The starting design is a nanobody, a single antibody domain, modelled against the UPF0102 protein TASI_0234 from Taylorella.

Target sequence: MTYTQTLPKLQLNSPAQRTGYQYETKARNFLESHGLEFLEQNLRCKVGEIDLLMTDGFELVFVEVRYRKQANFGNGLESISFRKLKRFRMTATYLLPSIKASYPHVKNYQMRFDVVYIDGVAGAESMDWIKNILQ

Starting nanobody: ELQLVESGGGLVQAGGSLTVSCAASGRALSEFVTGWSRQAPGKERELVAVIMLNGFIEYADTVKGRFTISRDNAKNTLYLQMNSLKPEDTAMYYCAALSLGPDSPTYWGQGTQVTVSG

Predicted structure:
């Protein structure tokens, strides 16, 4: 028996995880509308998780989705840490062999790391797509 | 090996401005995700501002609109311009550089003290 078709997935066990999934789905739709192709959502391994896995031409795109709720007069960007950035790249590297086994056509694709920021409340969200933040 | 040395800290009145610098040697800062963190007495170290490899810049909410991070690749130096300073900005300010390799360390400078009075 050979494991070649199943990627590990995050289970949606809490209201916060289900809310995050809904925002990730919105980001997916946005990215697809800009020509990216969807592969997977909510990949997880022992070192971390990947919100979206997409392709853009010959690039394999690992996407982090960040939700920022606008309050009053400023954009509330989530605090970023060097630890979180390092974990994002490490998680992608850890998952890469399994991804290539499940999607052999991306075997020689270049990795790319993108962030989608979602600002605002439901029904009035704006998207800010920042490409290639770790390359 | 990358070495980071901060300078430019000091005492400043509330509402004033100050620029701190981080001189890098051994490797080019452009190879790294670079930024500034700070640690106030009795508090955890927090990231203040960061420049990603593609040049994208993020700020902590507490400093957005008042602080400006920049990098001069020719001088291999990272800057933090701090305006409209508040007593709450009093902290040791640390320059940091993150290597993207597996198991690579985060590089830190020794810090430079910024004290905002008044």
């Amino acid at each position: 028996m050979t494991y070649t078709q199943t990627l590990p997935k995050l289970q949606l066990n809490s209201p916060a995880q289900r809310t995050g999934y809904q925002y990730e789905t919105k980001a997916r739709n946005f990215l697809e509308s800009h020509g990216l192709e969807f592969l997977e959502q909510n990949l997880r391994c022992k070192v971390g998780e990947i919100d979206l896995l997409m392709t853009d031409g010959f690039e394999l795109v690992f996407v982090e989705v960040r939700y920022r709720k606008q309050a009053n007069f400023g954009n509330g960007l989530e605090s970023i840490s060097f630890r979180k950035l390092k974990r994002f790249r490490m998680t992608a590297t850890y998952l890469l062999p399994s991804i290539k086994a499940s999607y052999p056509h991306v075997k020689n694709y270049q990795m790319r790391f993108d962030v989608v920021y979602i600002d605002g409340v439901a029904g009035a969200e704006s998207m800010d797509w920042i490409k290639n933040i770790l390359q | 090996e990358l070495q980071l040395v901060e300078s430019g800290g000091g005492l400043v009145q509330a509402g004033g401005s100050l620029t701190v610098s981080c001189a890098a040697s051994g490797r080019a800062l452009s190879e790294f995700v670079t930024g500034w963190s700070r640690q106030a007495p009795g508090k955890e170290r927090e990231l203040v501002a960061v420049i990603m490899l593609n040049g994208f810049i993020e700020y902590a909410d507490t400093v957005k609109g008042r602080f400006t991070i920049s990098r001069d690749n020719a001088k291999n130096t990272l800057y933090l311009q701090m305006n409209s300073l508040k007593p709450e900005d009093t902290a040791m300010y640390y320059c940091a550089a993150l290597s993207l390799g597996p198991d690579s360390p985060t590089y830190w400078g020794q810090g430079t003290q910024v004290t905002v009075s008044g």

Residues are numbered sequentially along each chain, not by an antibody scheme. All structures and rankings here are computed predictions, and none is a laboratory measurement.

The binder's Val33 in CDR1, Leu47 in the framework, Val50 in CDR2, and Ala96 and Leu98 in CDR3 gather around target Phe82. Further along CDR2, Met52, Leu53 and Asn54 meet the target stretch from Lys131 to Leu134. Binder Phe56 rests against target Tyr117 and Ile130, and binder Glu58 pairs with target Arg66. In CDR3, Leu100 lies against target Arg89 and Leu134, while Ser104 has a backbone hydrogen bond to target Lys86.

Each trial makes one mutation in the parent, the best design so far, and is ranked against it.

## Trial 1: Lysine at 58

Lysine in place of Glu58 ranks worse than the parent. The glutamate forms a salt bridge with target Arg66, hydrogen-bonds to target Tyr117 and contacts target Ile80. The variant has no reliable predicted placement, but a positive side chain facing an arginine would probably turn attraction into repulsion.

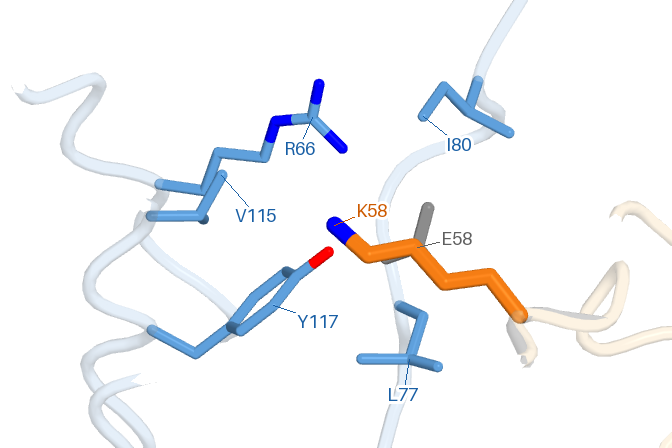
Lysine (orange) in place of Glu58 (gray), with the variant laid onto the parent's pose and target residues, including Arg66, Ile80 and Tyr117, in blue. These views use one predicted model apiece and draw its polar contacts as dashes; the discussion ignores those that don't recur across predictions.

## Trial 2: Histidine at 54

With histidine in place of Asn54, the design ranks worse. The asparagine hydrogen-bonds to the target backbone at Lys131 and Asn132. Where histidine would sit is uncertain, though its bulkier ring may be unable to reproduce the geometry of the small amide.

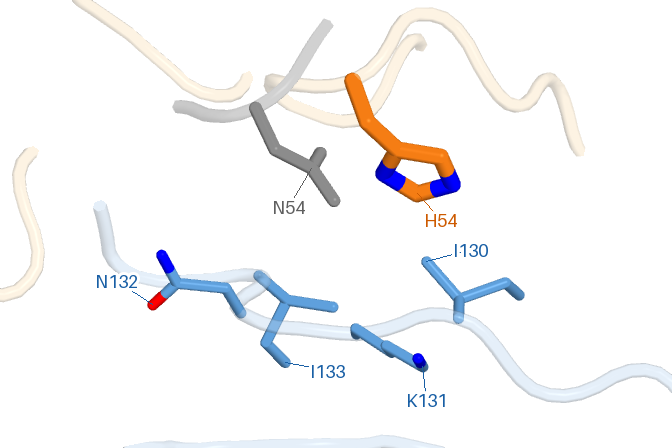
Histidine in place of Asn54, beside target Lys131, Asn132 and Ile133.

## Trial 3: Tryptophan at 33

Tryptophan in place of Val33 also ranks worse. Valine sits against target Phe82, among several other binder side chains. The variant cannot be placed with confidence, so crowding by the much larger indole is only an inference.

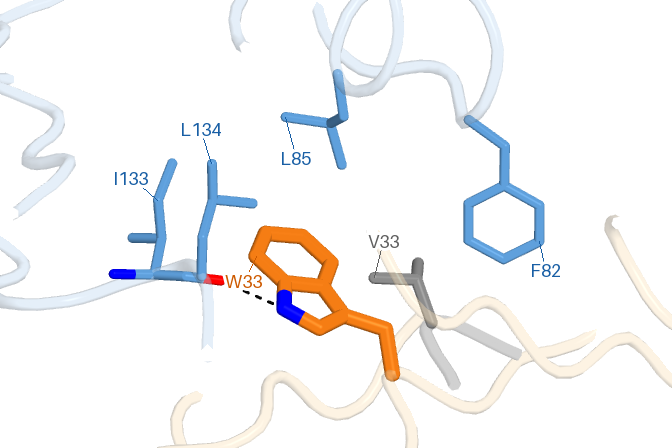
Tryptophan in place of Val33, near target Phe82, Leu85 and Leu134.

## Trial 4: Methionine at 100

Methionine in place of Leu100 ranks better, and the variant becomes the parent. Methionine keeps leucine's contacts with target Arg89 and Leu134 and adds a backbone hydrogen bond to that arginine. Its unbranched, flexible side chain may let the loop settle while still offering a nonpolar surface.

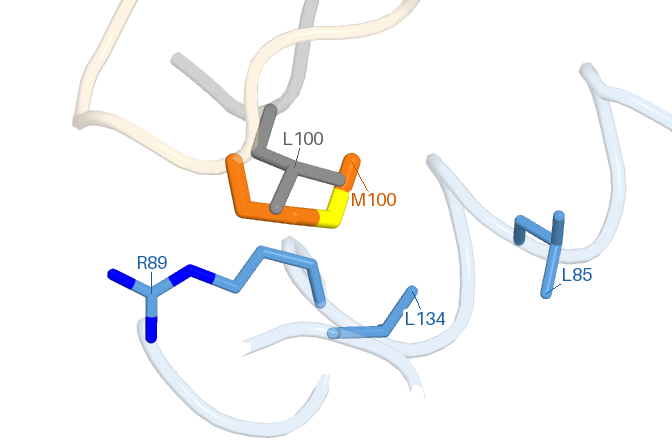
Methionine in place of Leu100, with target Leu85, Arg89 and Leu134.

## Trial 5: Serine at 33

Serine in place of Val33 ranks far worse. In the current parent, valine only grazes target Phe82, Leu85 and Leu134, and the variant yields no dependable model of the complex. A hydroxyl may suit these nonpolar neighbours poorly, but such light contacts do not explain so large a drop.

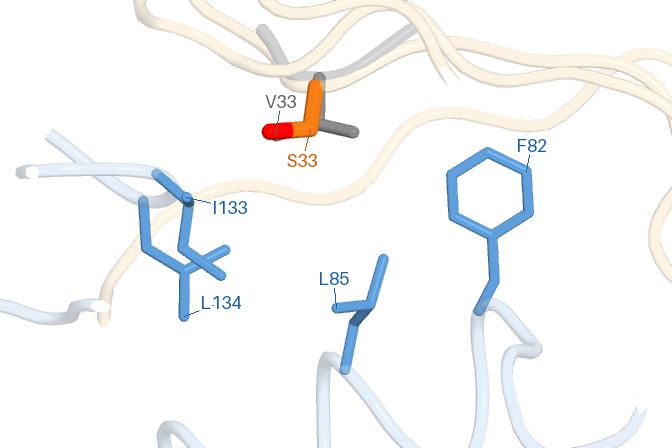
Serine in place of Val33, near target Phe82, Leu85 and Leu134.

## Trial 6: Alanine at 33

The variant with alanine in place of Val33 likewise ranks far worse. Its position on the target is unresolved. Alanine is nonpolar, so polarity alone cannot account for the results here. With larger and smaller residues both losing, valine seems to have a suitable size, perhaps for supporting the binder's own structure near target Phe82.

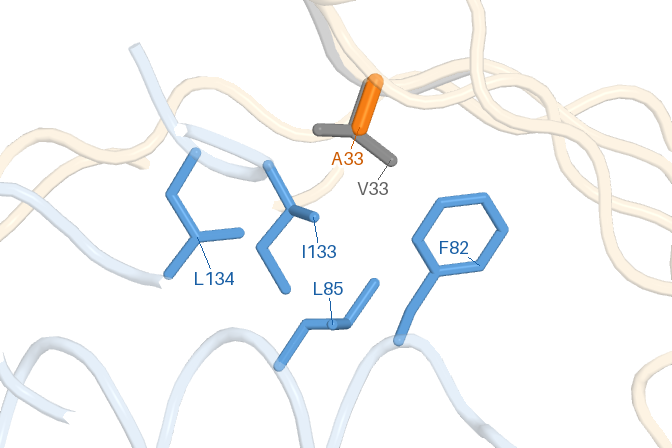
Alanine in place of Val33, with target Phe82, Leu85 and Leu134.

## Trial 7: Glycine at 53

Glycine in place of Leu53 ranks worse than the parent. Leucine lies against target Leu134 and Gln135, and its backbone hydrogen-bonds to the backbone of target Ile133. The variant's contacts are uncertain. Glycine could in principle keep that bond, but it removes the side chain and probably loosens the loop.

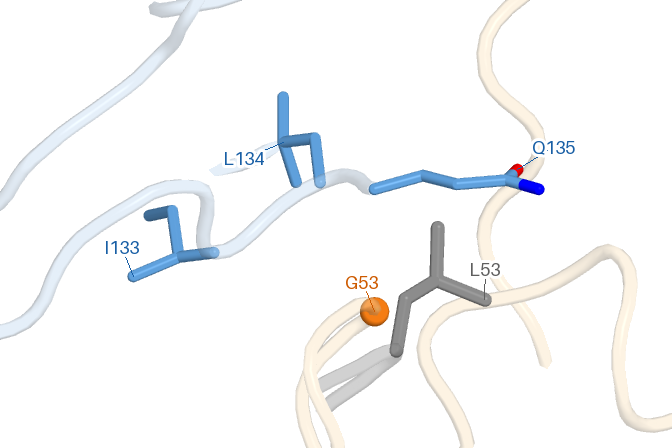
Glycine in place of Leu53, alongside target Ile133, Leu134 and Gln135.

## Trial 8: Glutamine at 100

With glutamine in place of Met100, the ranking is far worse. Methionine contacts target Arg89 and Leu134, whereas no trustworthy arrangement emerges for the variant. Glutamine has a similar length but ends in a polar amide, which suggests that this site prefers the nonpolar character shared by methionine and leucine.

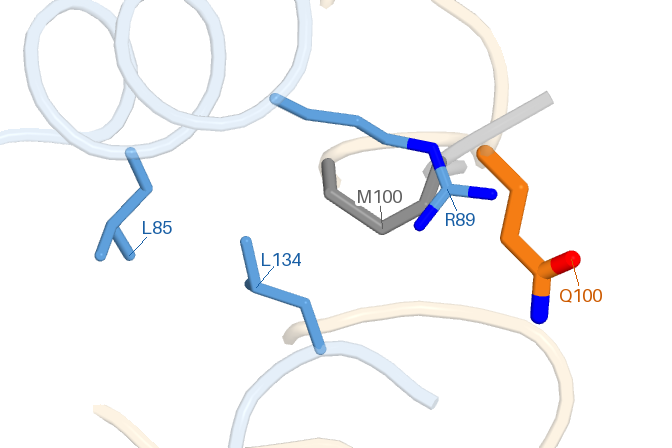
Glutamine in place of Met100, near target Leu85, Arg89 and Leu134.

## Trial 9: Glutamate at 106

Glutamate in place of Thr106 ranks better and is carried forward with Met100. Threonine only brushes target Lys86. The longer glutamate lies against both target Phe82 and Lys86 and forms a salt bridge with the lysine, which also gains a packing contact from binder Ser104. Either the added packing or the charge pairing could contribute.

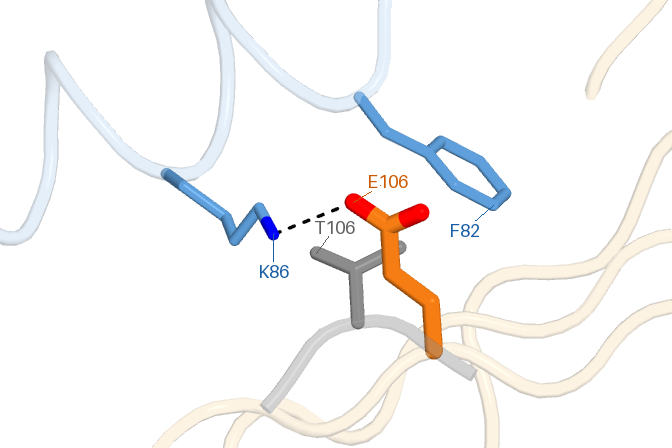
Glutamate in place of Thr106, beside target Phe82 and Lys86.

## Trial 10: Leucine at 104

Leucine in place of Ser104 ranks better, giving a parent with Met100, Leu104 and Glu106. Where serine rests against target Lys86, leucine extends across target Lys86, Arg89 and Met90 and has a backbone hydrogen bond to the lysine. Binder Met100 loses its hydrogen bond and packing with target Arg89, but the broader coverage of the helix apparently outweighs that cost.

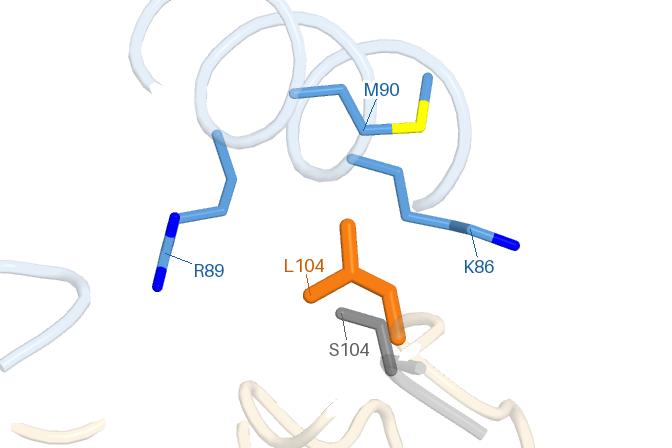
Leucine in place of Ser104, with target Lys86, Arg89 and Met90.

## Trial 11: Methionine at 59

Methionine in place of Tyr59 leaves the ranking about the same, so the parent keeps tyrosine. The tyrosine makes only glancing contact with target Ile80, and methionine has no consistent partner on the target. This side chain appears to contribute little to the interface.

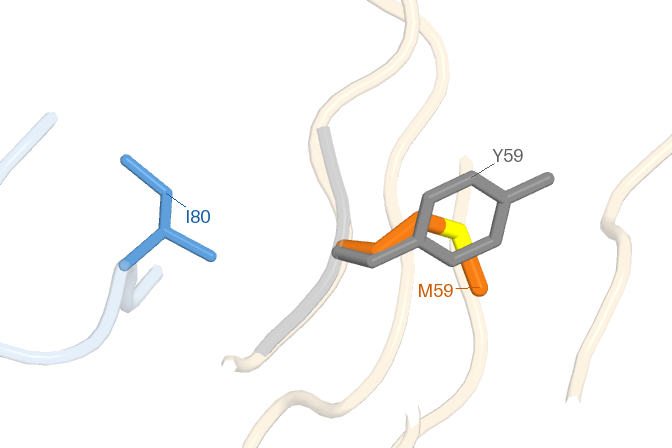
Methionine in place of Tyr59, near target Ile80.

## Trial 12: Isoleucine at 58

Isoleucine in place of Glu58 ranks worse. It keeps the contact with target Ile80 but gives up the salt bridge to target Arg66, along with the hydrogen bond and packing at target Tyr117. Since a neutral residue loses here as lysine does, glutamate's own interactions probably matter, beyond simply avoiding repulsion.

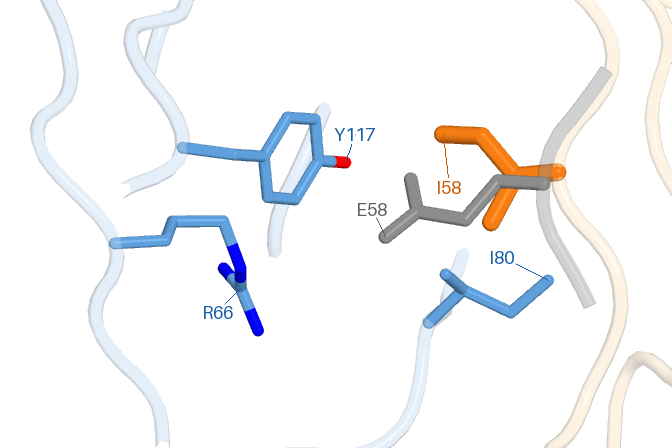
Isoleucine in place of Glu58, with target Arg66, Ile80 and Tyr117.

## Trial 13: Glutamine at 54

The design with glutamine in place of Asn54 ranks worse. Glutamine still hydrogen-bonds to the backbone of target Lys131, but the contact with target Asn132 disappears, as does the backbone bond between binder Leu53 and target Ile133. An extra methylene may push the two chains out of alignment, consistent with the result for the bulkier histidine.

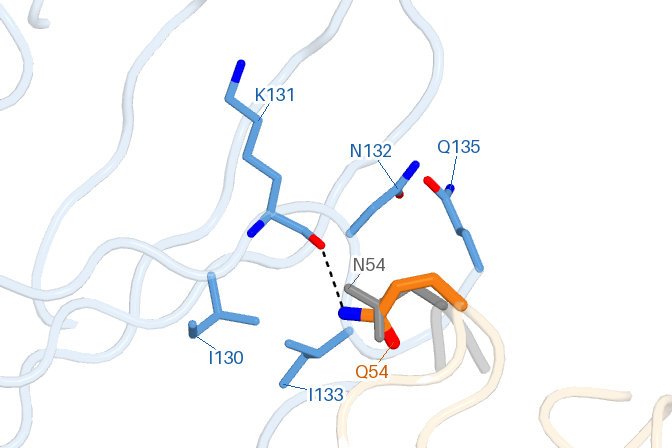
Glutamine in place of Asn54, beside target Lys131, Asn132 and Ile133.

## Trial 14: Histidine at 106

Histidine in place of Glu106 ranks far worse. Glutamate contacts target Phe82 and pairs with target Lys86, while the variant's complex is too uncertain to read. Histidine lacks the negative charge, and its rigid, polar ring may also fit poorly against these residues.

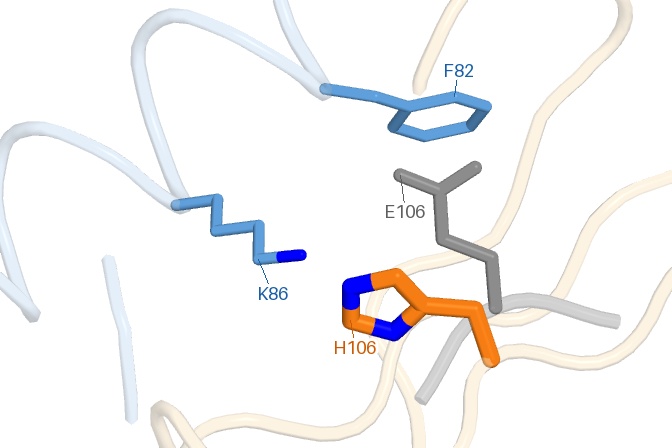
Histidine in place of Glu106, near target Phe82 and Lys86.

## Trial 15: Tryptophan at 56

Tryptophan in place of Phe56 ranks about level with the parent and is not kept. Phenylalanine contacts target Tyr117 and Ile130, whereas tryptophan retains only the isoleucine. The larger ring may compensate there, though the contacts alone do not explain the tie.

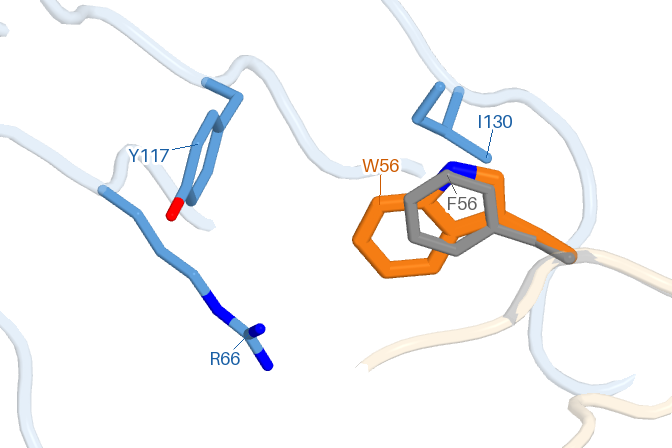
Tryptophan in place of Phe56, with target Arg66, Tyr117 and Ile130.

## Trial 16: Isoleucine at 106

With isoleucine in place of Glu106, the ranking is essentially unchanged, and glutamate stays. Isoleucine loses the salt bridge but still lies against target Phe82 and Lys86. Elsewhere, binder Val50 regains contact with target Phe82, and binder Asp103 gains a backbone hydrogen bond to target Lys86. A negative charge therefore seems dispensable when packing is preserved and other contacts form, so histidine's drop more likely reflects poor fit.

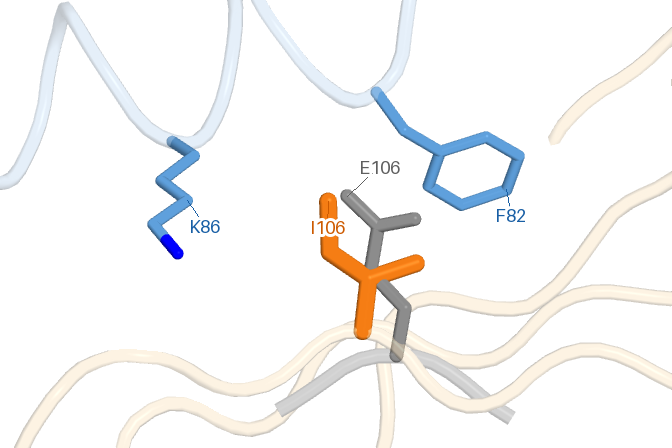
Isoleucine in place of Glu106, beside target Phe82 and Lys86.

## The final design and what the target favors

The best design of the series comes from trial 10, with methionine in place of Leu100, leucine in place of Ser104 and glutamate in place of Thr106. It ranks far better than the start, and its interface is predicted with confidence.

Final nanobody: ELQLVESGGGLVQAGGSLTVSCAASGRALSEFVTGWSRQAPGKERELVAVIMLNGFIEYADTVKGRFTISRDNAKNTLYLQMNSLKPEDTAMYYCAALSMGPDLPEYWGQGTQVTVSG

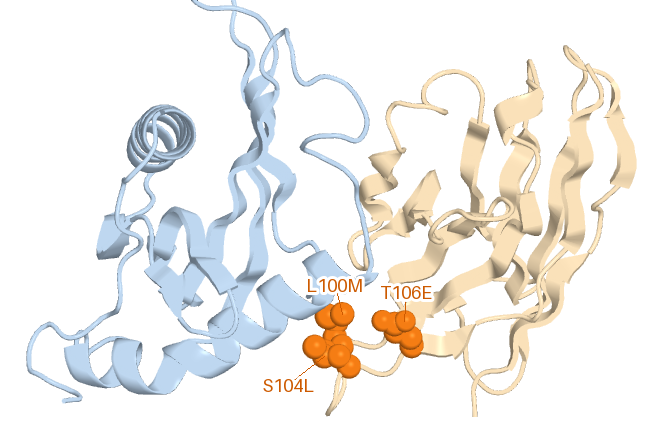
The whole final complex, with the target in pale blue, the binder in pale orange and the side chains that differ from the start as orange spheres.

Along the target helix from Phe82 to Met90, the predictions favor broad, mostly nonpolar coverage. The binder's Leu47, Ala96 and Leu98 meet target Phe82, though no trial varies them. Binder position 104 does better with leucine than serine, and position 106 with a side chain that reaches both target Phe82 and Lys86, either glutamate or isoleucine. Nearby, methionine is preferred at binder position 100, against target Leu134, and valine at position 33 despite its light contact.

On the CDR2 side, the predictions favor precise polar geometry: Glu58 for target Arg66 and Tyr117, the short amide of Asn54 for the target backbone, and Leu53 for packing beside its backbone bond to target Ile133. Binder position 56 accepts phenylalanine or tryptophan, and position 59 tyrosine or methionine. Binder Lys64 sits close to the like charge of target Arg68, a possible cost that remains untested.

The binder changes that the predictions disfavor are removing or reversing the charge at 58, enlarging 54, trimming 53 to glycine, placing glutamine at 100 or histidine at 106, and making 33 either smaller or much larger.